# Antibody variants against ribosomal protein bL21

The target was large ribosomal subunit protein bL21 from Thermotoga maritima.

Target sequence: MLYAIVETAGRQYRVEEGKILYTEKQKDYSPGDEIVFDRVVFVRKDGEVLVGKPYVEGAKVVGKVLEHAKARKVKTVKYRPRKNSKVEKGHRQWYTAIKIEKIEL

Starting antibody Fv, numbered sequentially along each chain: VH: QVQLVQSGAEVKKPGASVKVSCKASGYTFTDYSMHWVRQAPGQGLEWMGRIIPMFGYTKYAPRLQDRVTMTRDTSTSTVYMELSSLRSEDTAVYYCARDELSSLAYWGQGTTVTVSS VL: DVVMTQSPLSLPVTLGQPASISCKSSQSLLGRDGINYLNWFQQRPGQSPRRLIYEASNRDSGVPDRFSGSGSGTDFTLKISRVEAEDVGVYYCMQDLQTPFTFGQGTRLEIK

A model of the two together, with the target as the first chain:
């Protein structure tokens, strides 16, 4: 089993080769672009574990940007009159879908 | 075990539409793209497009872009392919296929669509 | 579109003998990441395609080691070291470097 934890924009994400990683929008990338995560805080490879201090030296994760996507349904909740009313609107947040191609050590 | 189970065979007239489903199981539905590939009788394979399941975003082969629509339902782990304005040339077996490490690692059993007058 | 050309299109082989299938692409499939975006599929009669090889040379899990892939850039080869009866079917190469993904015409492998 091979996976890593990468840090980008103050968040940590678990990544595995071949899986789609969903991050906050990667503004400077377009679909088809290569993206490299070089802040790798943790790697597990079979029985071995590498722990970064703060990052695992020489480790990087290579992905391909698939799409920038905006996905959250608008959600409205309405309560009975004469009680606290709450109107929730779904936040429209951009995500970047990235196919993880390779975890390099 | 990864399984992709498709809806049954369809017979359609020219000008109609068909909607084929592909139900996924054995993995986290949003982790991988789903693709559709078709094969006309006695012919090779033609990639039709893919859908990113978490957001429902699609990329289609340019030849089919005006007639194909791919959707999904994350609550049932199911993807759909709809092909409109059917022609006899659309007679084929339609496959869903999922990525792993590279494209099209796992395939559904196929759905035969016959377009005849 | 990237054009994928296979040869031969028909491949009769004696049981137990080697087989070799060529696939050529109209442009390089070698990505900046050093990965060749080339896959091989087997389709047995009446069945769905099955991926055999990904990234030009990596065997999928459960694929017998008599299957091997090689090549880089525009020229790729699938080899079967000793053909068995279960290997009858059509073999396709496919590129997934860029959309639309495109397949070769297929090579029909038959036992003489």
């Amino acid at each position: 089993m091979l996976y890593a934890i990468v840090e980008t924009a103050g968040r940590q994400y678990r990544v595995e080769e071949g899986k789609i990683l969903y991050t906050e929008k990667q503004k400077d990338y377009s679909p088809g672009d290569e993206i490299v995560f070089d802040r790798v805080v943790f790697v597990r490879k079979d029985g071995e574990v590498l722990v970064g201090k703060p990052y695992v030296e020489g480790a990087k994760v290579v992905g391909k940007v698939l799409e920038h996507a905006k996905a959250r349904k608008v959600k409205t909740v309405k309560y009975r009159p004469r009680k606290n009313s709450k109107v929730e609107k779904g936040h429209r947040q951009w995500y970047t879908a990235i196919k993880i191609e390779k975890i390099e050590l | 075990q990864v399984q992709l189970v498709q809806s049954g065979a369809e017979v359609k007239k020219p000008g109609a539409s068909v909607k084929v489903s592909c139900k996924a199981s054995g993995y986290t539905f949003t982790d991988y793209s789903m693709h559709w590939v078709r094969q006309a009788p006695g012919q090779g394979l033609e990639w039709m497009g893919r859908i990113i399941p978490m957001f429902g975003y699609t990329k289609y082969a340019p030849r089919l872009q005006d007639r194909v629509t791919m959707t999904r339902d994350t609550s049932t782990s199911t993807v759909y392919m709809e092909l409109s304005s059917l022609r006899s040339e659309d007679t084929a077996v339609y496959y869903c296929a999922r990525d792993e490490l590279s494209s099209l690692a796992y395939w559904g059993q196929g759905t035969t669509v016959t377009v005849s007058s | 579109d990237v054009v994928m050309t296979q040869s031969p299109l028909s491949l009769p082989v004696t049981l137990g003998q080697p087989a070799s299938i060529s696939c050529k692409s109209s442009q390089s499939l070698l990505g900046r990441d050093g990965i060749n975006y080339l896959n091989w599929f087997q389709q047995r009669p009446g069945q769905s395609p099955r991926r055999l090889i990904y990234e030009a040379s990596n065997r999928d899990s459960g694929v017998p080691d008599r299957f091997s892939g090689s090549g880089s850039g525009t020229d790729f080869t699938l080899k079967i070291s000793r053909v068995e009866a279960e290997d009858v079917g059509v073999y396709y190469c496919m590129q997934d470097l860029q959309t639309p993904f495109t397949f070769g015409q297929g090579t029909r492998l038959e036992i003489k």

All structures and outcomes here were computed by a structure prediction model rather than measured, and real binding may differ.

Round 1. Heavy-chain Leu101, which rested against target Glu17, was changed to Phe. The variant underperformed the starting design in silico, so the start remained the baseline. No reliable binding arrangement emerged, leaving it uncertain whether the larger ring was simply too bulky.

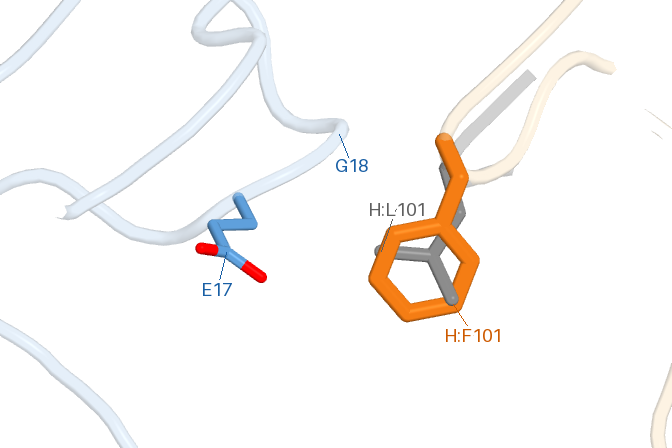
Heavy-chain Leu101 to Phe, with the old side chain gray, the new one orange, and target Glu17 and Gly18 blue. These views use one predicted model apiece and draw its polar contacts as dashes; some don't hold up in repeat predictions, and the text doesn't count them.

Round 2. Heavy-chain Tyr57 to Asp replaced a residue that touched target Ala69 and hydrogen-bonded to the Lys70 backbone. Predicted binding was far worse, and Tyr stayed. The antibody could not be placed with confidence; one possibility is that target Glu67 repelled the new carboxylate.

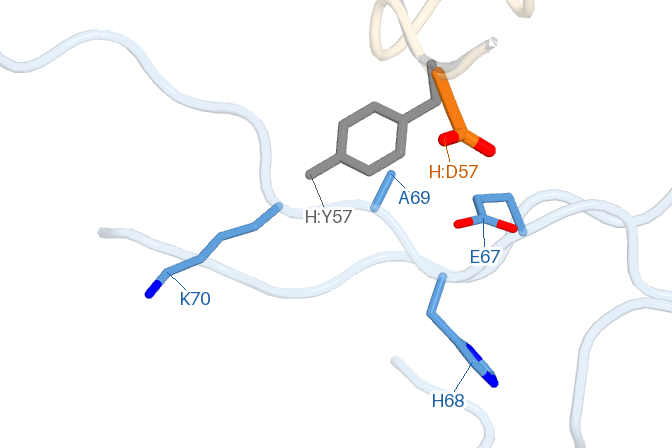
Heavy-chain Tyr57 to Asp, overlaid on the earlier pose, with target Glu67, His68, Ala69 and Lys70.

Round 3. Heavy-chain Glu100, a CDR-H3 residue with no stable target contact, was changed to Gly. The modelled interface improved greatly, and this became the baseline. Gly100 and heavy-chain Ser102 both gained backbone hydrogen bonds to target Lys99. Shedding the acidic side chain probably let the loop settle against that lysine.

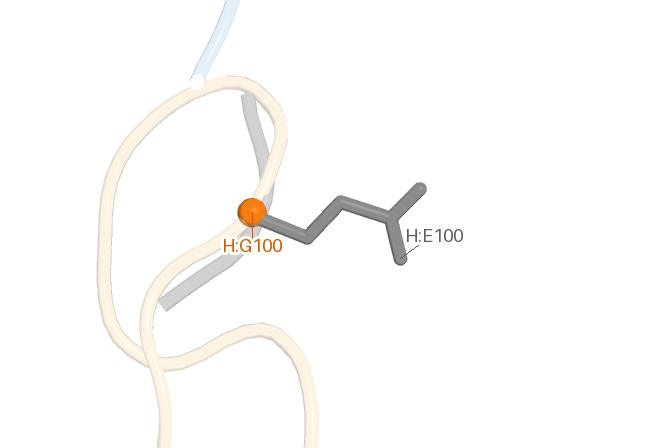
Heavy-chain Glu100 to Gly, with no target residue near enough to be drawn.

Round 4. Heavy-chain Tyr57 to Val again removed the residue contacting target Ala69 and Lys70. The variant outperformed the baseline in silico and replaced it. Val57 lay against target Glu67. The tyrosine's contacts were evidently dispensable, and a compact, uncharged side chain may suit this acidic neighbor better than Asp did.

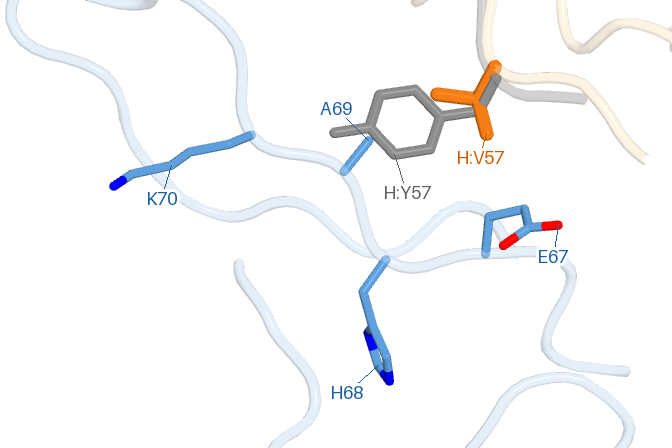
Heavy-chain Tyr57 to Val, with target Glu67, His68, Ala69 and Lys70.

Round 5. Heavy-chain Tyr32, which lay against target Gly18 and Lys19, was changed to Arg. The result was a poorer predicted binder and was set aside. Arg kept both contacts and hydrogen-bonded to the Gly18 backbone, but heavy-chain Gly100 lost its bond to target Lys99. That loss, or positive charge beside Lys19, may have outweighed the gain.

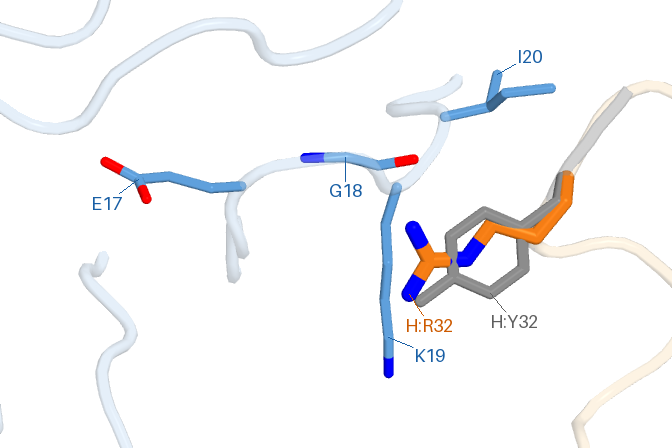
Heavy-chain Tyr32 to Arg, with target Glu17, Gly18, Lys19 and Ile20.

Round 6. Heavy-chain Thr30, whose backbone hydrogen-bonded to target Tyr22, was changed to Val. Predicted binding was about the same, and the baseline stood. Val made the same bond, as is reasonable for a main-chain interaction.

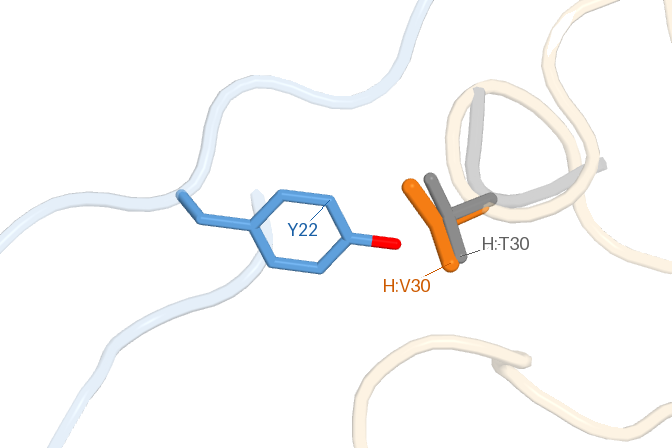
Heavy-chain Thr30 to Val, with target Tyr22.

Round 7. Light-chain Arg32 to Lys altered a residue that only grazed target Glu34. The variant performed comparably in silico, so Arg stayed. Lys preserved both the positive charge and the marginal contact, which probably explains the similarity.

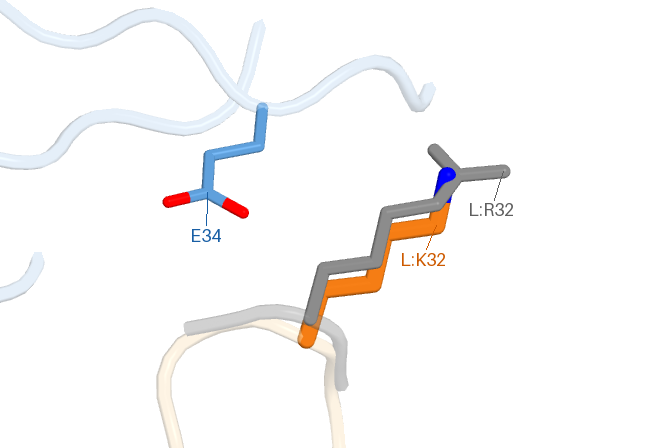
Light-chain Arg32 to Lys, with target Glu34.

Round 8. Heavy-chain Gly100, with its backbone bond to target Lys99, was changed to Asp. The variant was predicted to bind far worse, and Gly was retained. There was no dependable pose to inspect, but both acidic residues had now trailed Gly, suggesting a need for small size, flexibility or neutrality here.

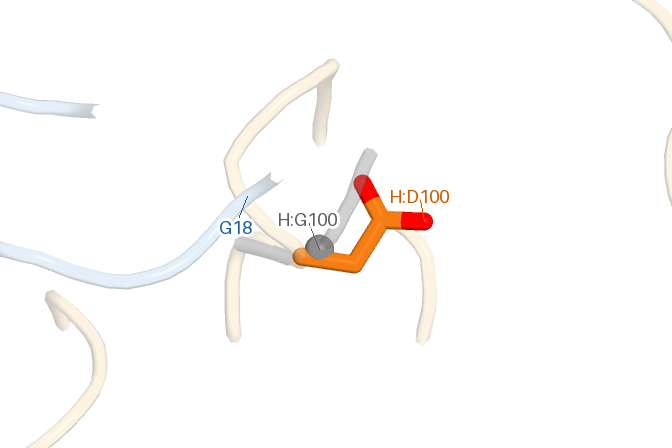
Heavy-chain Gly100 to Asp, overlaid on the earlier pose, with target Gly18.

Round 9. Light-chain Asp33, which touched target Val62 and sat near the like-charged Glu34, was changed to Phe. This design was predicted to bind more tightly and became the baseline. The ring covered target Glu34, Val36 and Val62, and that broader packing probably helped. Elsewhere, heavy-chain Arg50 gained a hydrogen bond to the target Leu66 backbone, the light-chain Arg32 backbone bonded to target Glu34, and light-chain Ile35 reached target Glu101.

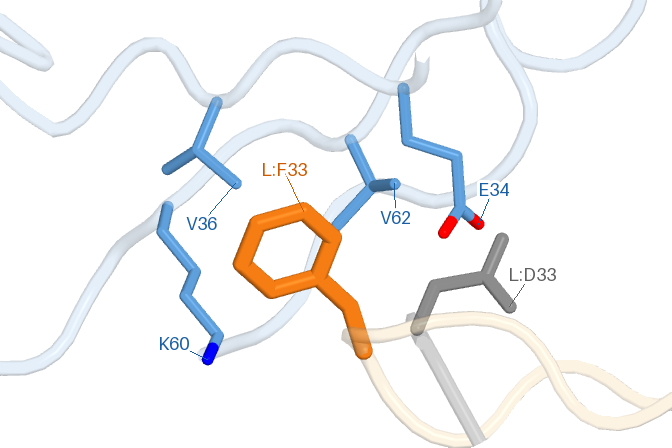
Light-chain Asp33 to Phe, with target Glu34, Val36, Lys60 and Val62.

Round 10. Heavy-chain Thr30 to Trp put a large ring on the residue whose backbone bonded to target Tyr22. The modelled interface was neither better nor worse, and Thr stayed. The bond persisted, apparently indifferent to side-chain size.

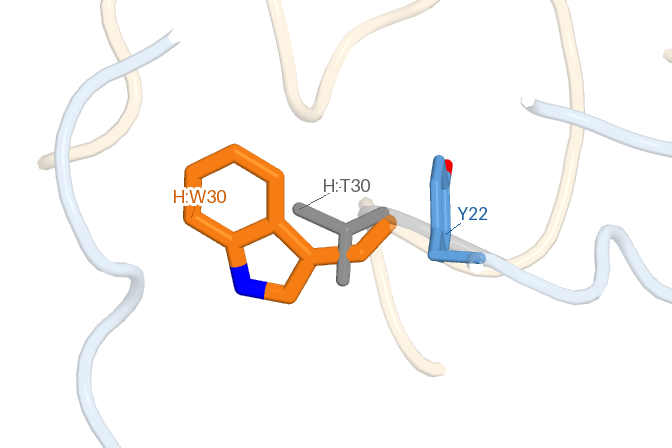
Heavy-chain Thr30 to Trp, with target Tyr22.

Round 11. Heavy-chain Thr30, still bonded to target Tyr22, was changed to Val, this time alongside light-chain Phe33. Predicted binding held level, leaving the baseline in place. The backbone bond survived again, suggesting that the threonine hydroxyl contributed little.

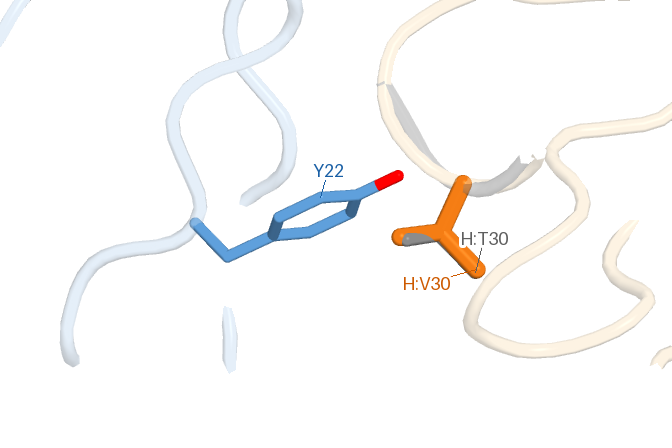
Heavy-chain Thr30 to Val, shown beside target Tyr22.

Round 12. Light-chain Phe33, which covered target Glu34, Val36 and Val62, was changed to Glu. The variant roughly matched the baseline in silico, and Phe was kept. Glu retained all three contacts, adding a backbone hydrogen bond to Glu34 and a salt bridge to target Lys60, while heavy-chain Arg50 lost its bond to target Leu66. Charge alone therefore seems not to explain Asp's showing here; the longer reach of Phe and Glu may matter more.

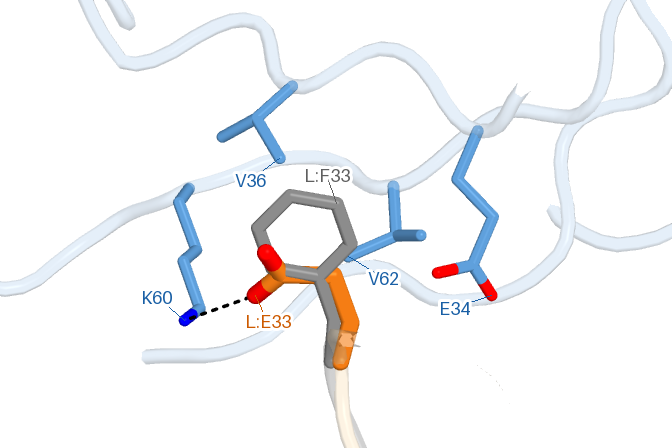
Light-chain Phe33 to Glu, with target Glu34, Val36, Lys60 and Val62.

Round 13. Heavy-chain Ser102, whose backbone bonded to target Lys99, was changed to Asp. The modelled interface deteriorated, and the change was dropped. Asp sat near target Glu16, and both its own bond and that of heavy-chain Gly100 to Lys99 were gone, although light-chain Tyr37 gained contact with target Glu101. Repulsion between the acids plausibly displaced the loop.

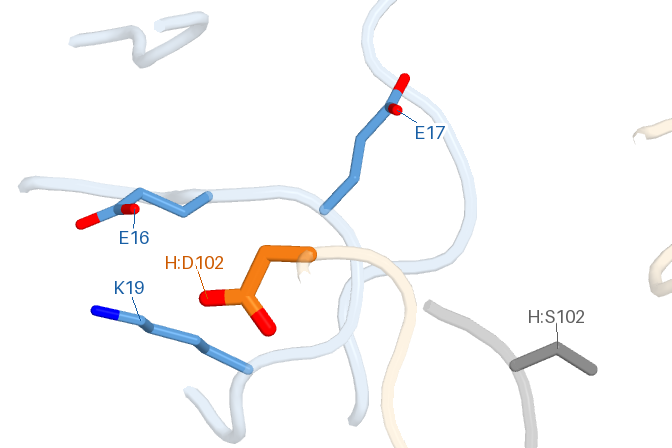
Heavy-chain Ser102 to Asp, with the old binder overlaid on the new pose beside target Glu16, Glu17 and Lys19.

Round 14. Light-chain Arg32, by now bonded through its backbone to target Glu34, was changed to His. Predicted binding hardly moved, so Arg remained. His made the same bond, consistent with a minor role for this side chain.

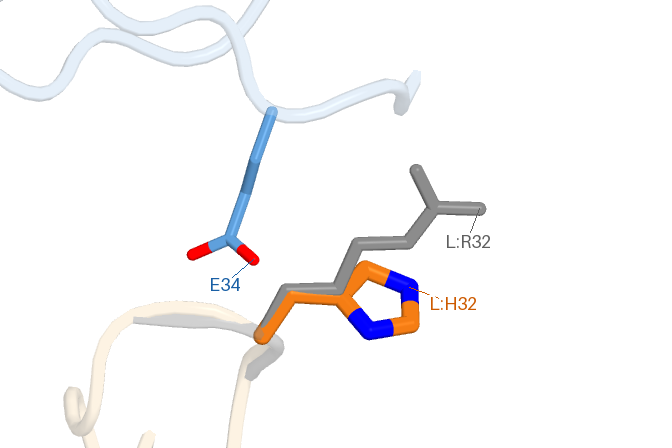
Light-chain Arg32 to His, with target Glu34.

Round 15. Light-chain Ile35 to Leu reshaped a side chain touching target Val62, Glu101 and Lys102. It gave a similar predicted binder and was not adopted. Leu kept the latter two contacts but missed Val62, and heavy-chain Arg50 lost its bond to target Leu66. Neither lost interaction appeared essential.

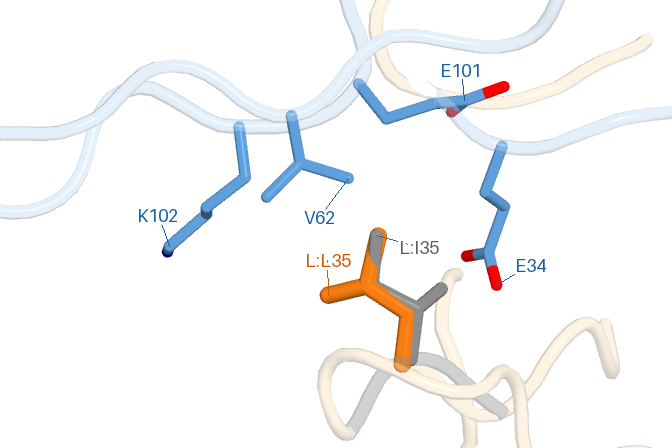
Light-chain Ile35 to Leu, with target Glu34, Val62, Glu101 and Lys102.

Round 16. Heavy-chain Arg50, which bonded to the target Leu66 backbone and lay against Glu67 in a salt bridge, was changed to Phe. The variant was predicted to bind more weakly, and Arg stayed. Phe merely brushed Leu66, though heavy-chain Val57 gained contact with target Ala69. Since the Leu66 bond had seemed expendable, losing the Glu67 interaction was the likelier cause.

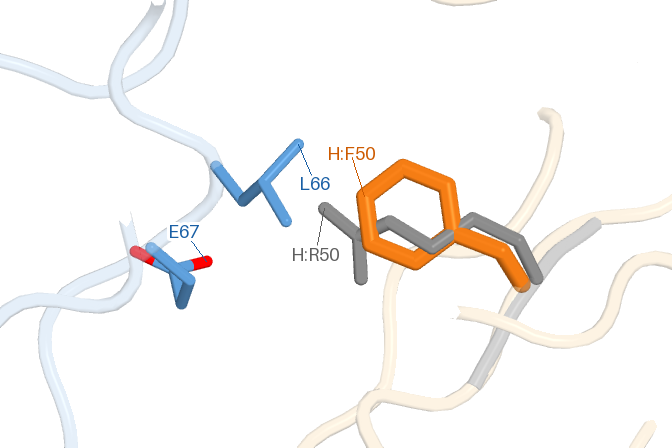
Heavy-chain Arg50 to Phe, with target Leu66 and Glu67.

Round 17. Heavy-chain Asp99, which touched target Lys99 and formed a salt bridge with it, was changed to Arg. This variant underperformed by a wide margin in silico and was discarded. Arg found no lasting partner and the antibody shifted, separating heavy-chain Ile52 from target Ala97 and breaking the bond from heavy-chain Ser102 to target Lys99. The charge reversal probably turned an anchoring attraction into repulsion.

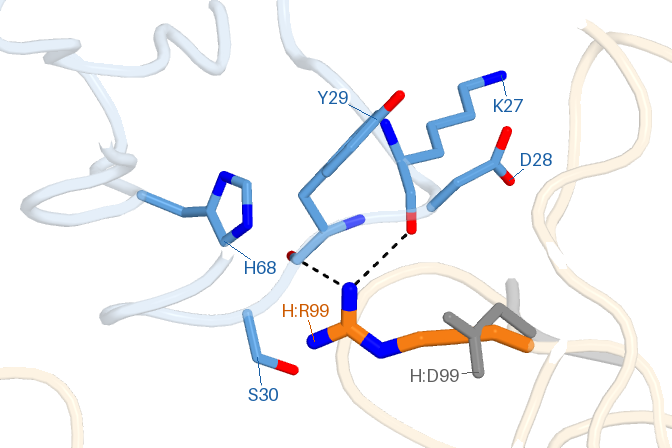
Heavy-chain Asp99 to Arg, with the old binder overlaid on the new pose and target Lys27, Asp28, Tyr29, Ser30 and His68 drawn.

Round 18. Light-chain Tyr37, which hydrogen-bonded to target Glu34 and rested against it and Lys64, was changed to Trp. Predicted binding was essentially unchanged, and the baseline held. Trp kept those contacts and reached target Glu101. Heavy-chain Leu101 gained contact with target Gly18 and Glu101, and the heavy-chain Ser102 backbone bonded to the latter, while heavy-chain Asp99 lost its packing against target Lys99. The gains and the loss may have offset each other.

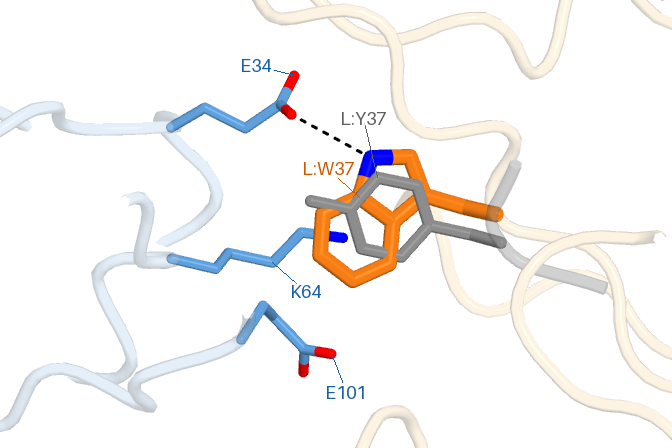
Light-chain Tyr37 to Trp, with target Glu34, Lys64 and Glu101.

The best design was the baseline from round 9, combining heavy-chain Glu100 to Gly, heavy-chain Tyr57 to Val and light-chain Asp33 to Phe. It was predicted to bind far better than the start, with a confidently modelled interface.

Final sequence: VH: QVQLVQSGAEVKKPGASVKVSCKASGYTFTDYSMHWVRQAPGQGLEWMGRIIPMFGVTKYAPRLQDRVTMTRDTSTSTVYMELSSLRSEDTAVYYCARDGLSSLAYWGQGTTVTVSS VL: DVVMTQSPLSLPVTLGQPASISCKSSQSLLGRFGINYLNWFQQRPGQSPRRLIYEASNRDSGVPDRFSGSGSGTDFTLKISRVEAEDVGVYYCMQDLQTPFTFGQGTRLEIK

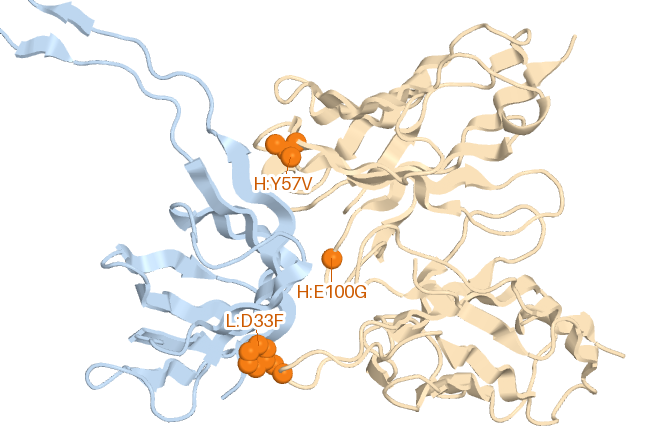
The final complex, with the target pale blue, the antibody pale orange and side chains differing from the start as orange spheres.

The predictions favored, above all, a CDR-H3 fitted to target Lys99: heavy-chain Asp99 for the salt bridge, with Gly100 and Ser102 supplying backbone hydrogen bonds. Beside target Glu67, they favored positively charged heavy-chain Arg50 and compact, neutral Val57. At light-chain position 33, they favored a side chain long enough to cover target Glu34, Val36 and Val62, whether Phe or Glu. Heavy-chain Asp31 paired with target Lys19, and the hydrophobic heavy-chain Ile52, Met54 and Phe55 gathered around target Tyr22, though none of these was varied.

Heavy-chain position 30 and light-chain position 32, which bonded through their backbones, tolerated every change tried, and light-chain positions 35 and 37 accepted similar side chains. In the heavy chain, the predictions argued against acidic residues at 57, 100 and 102, Arg at 32 and 99, and Phe at 50 and 101.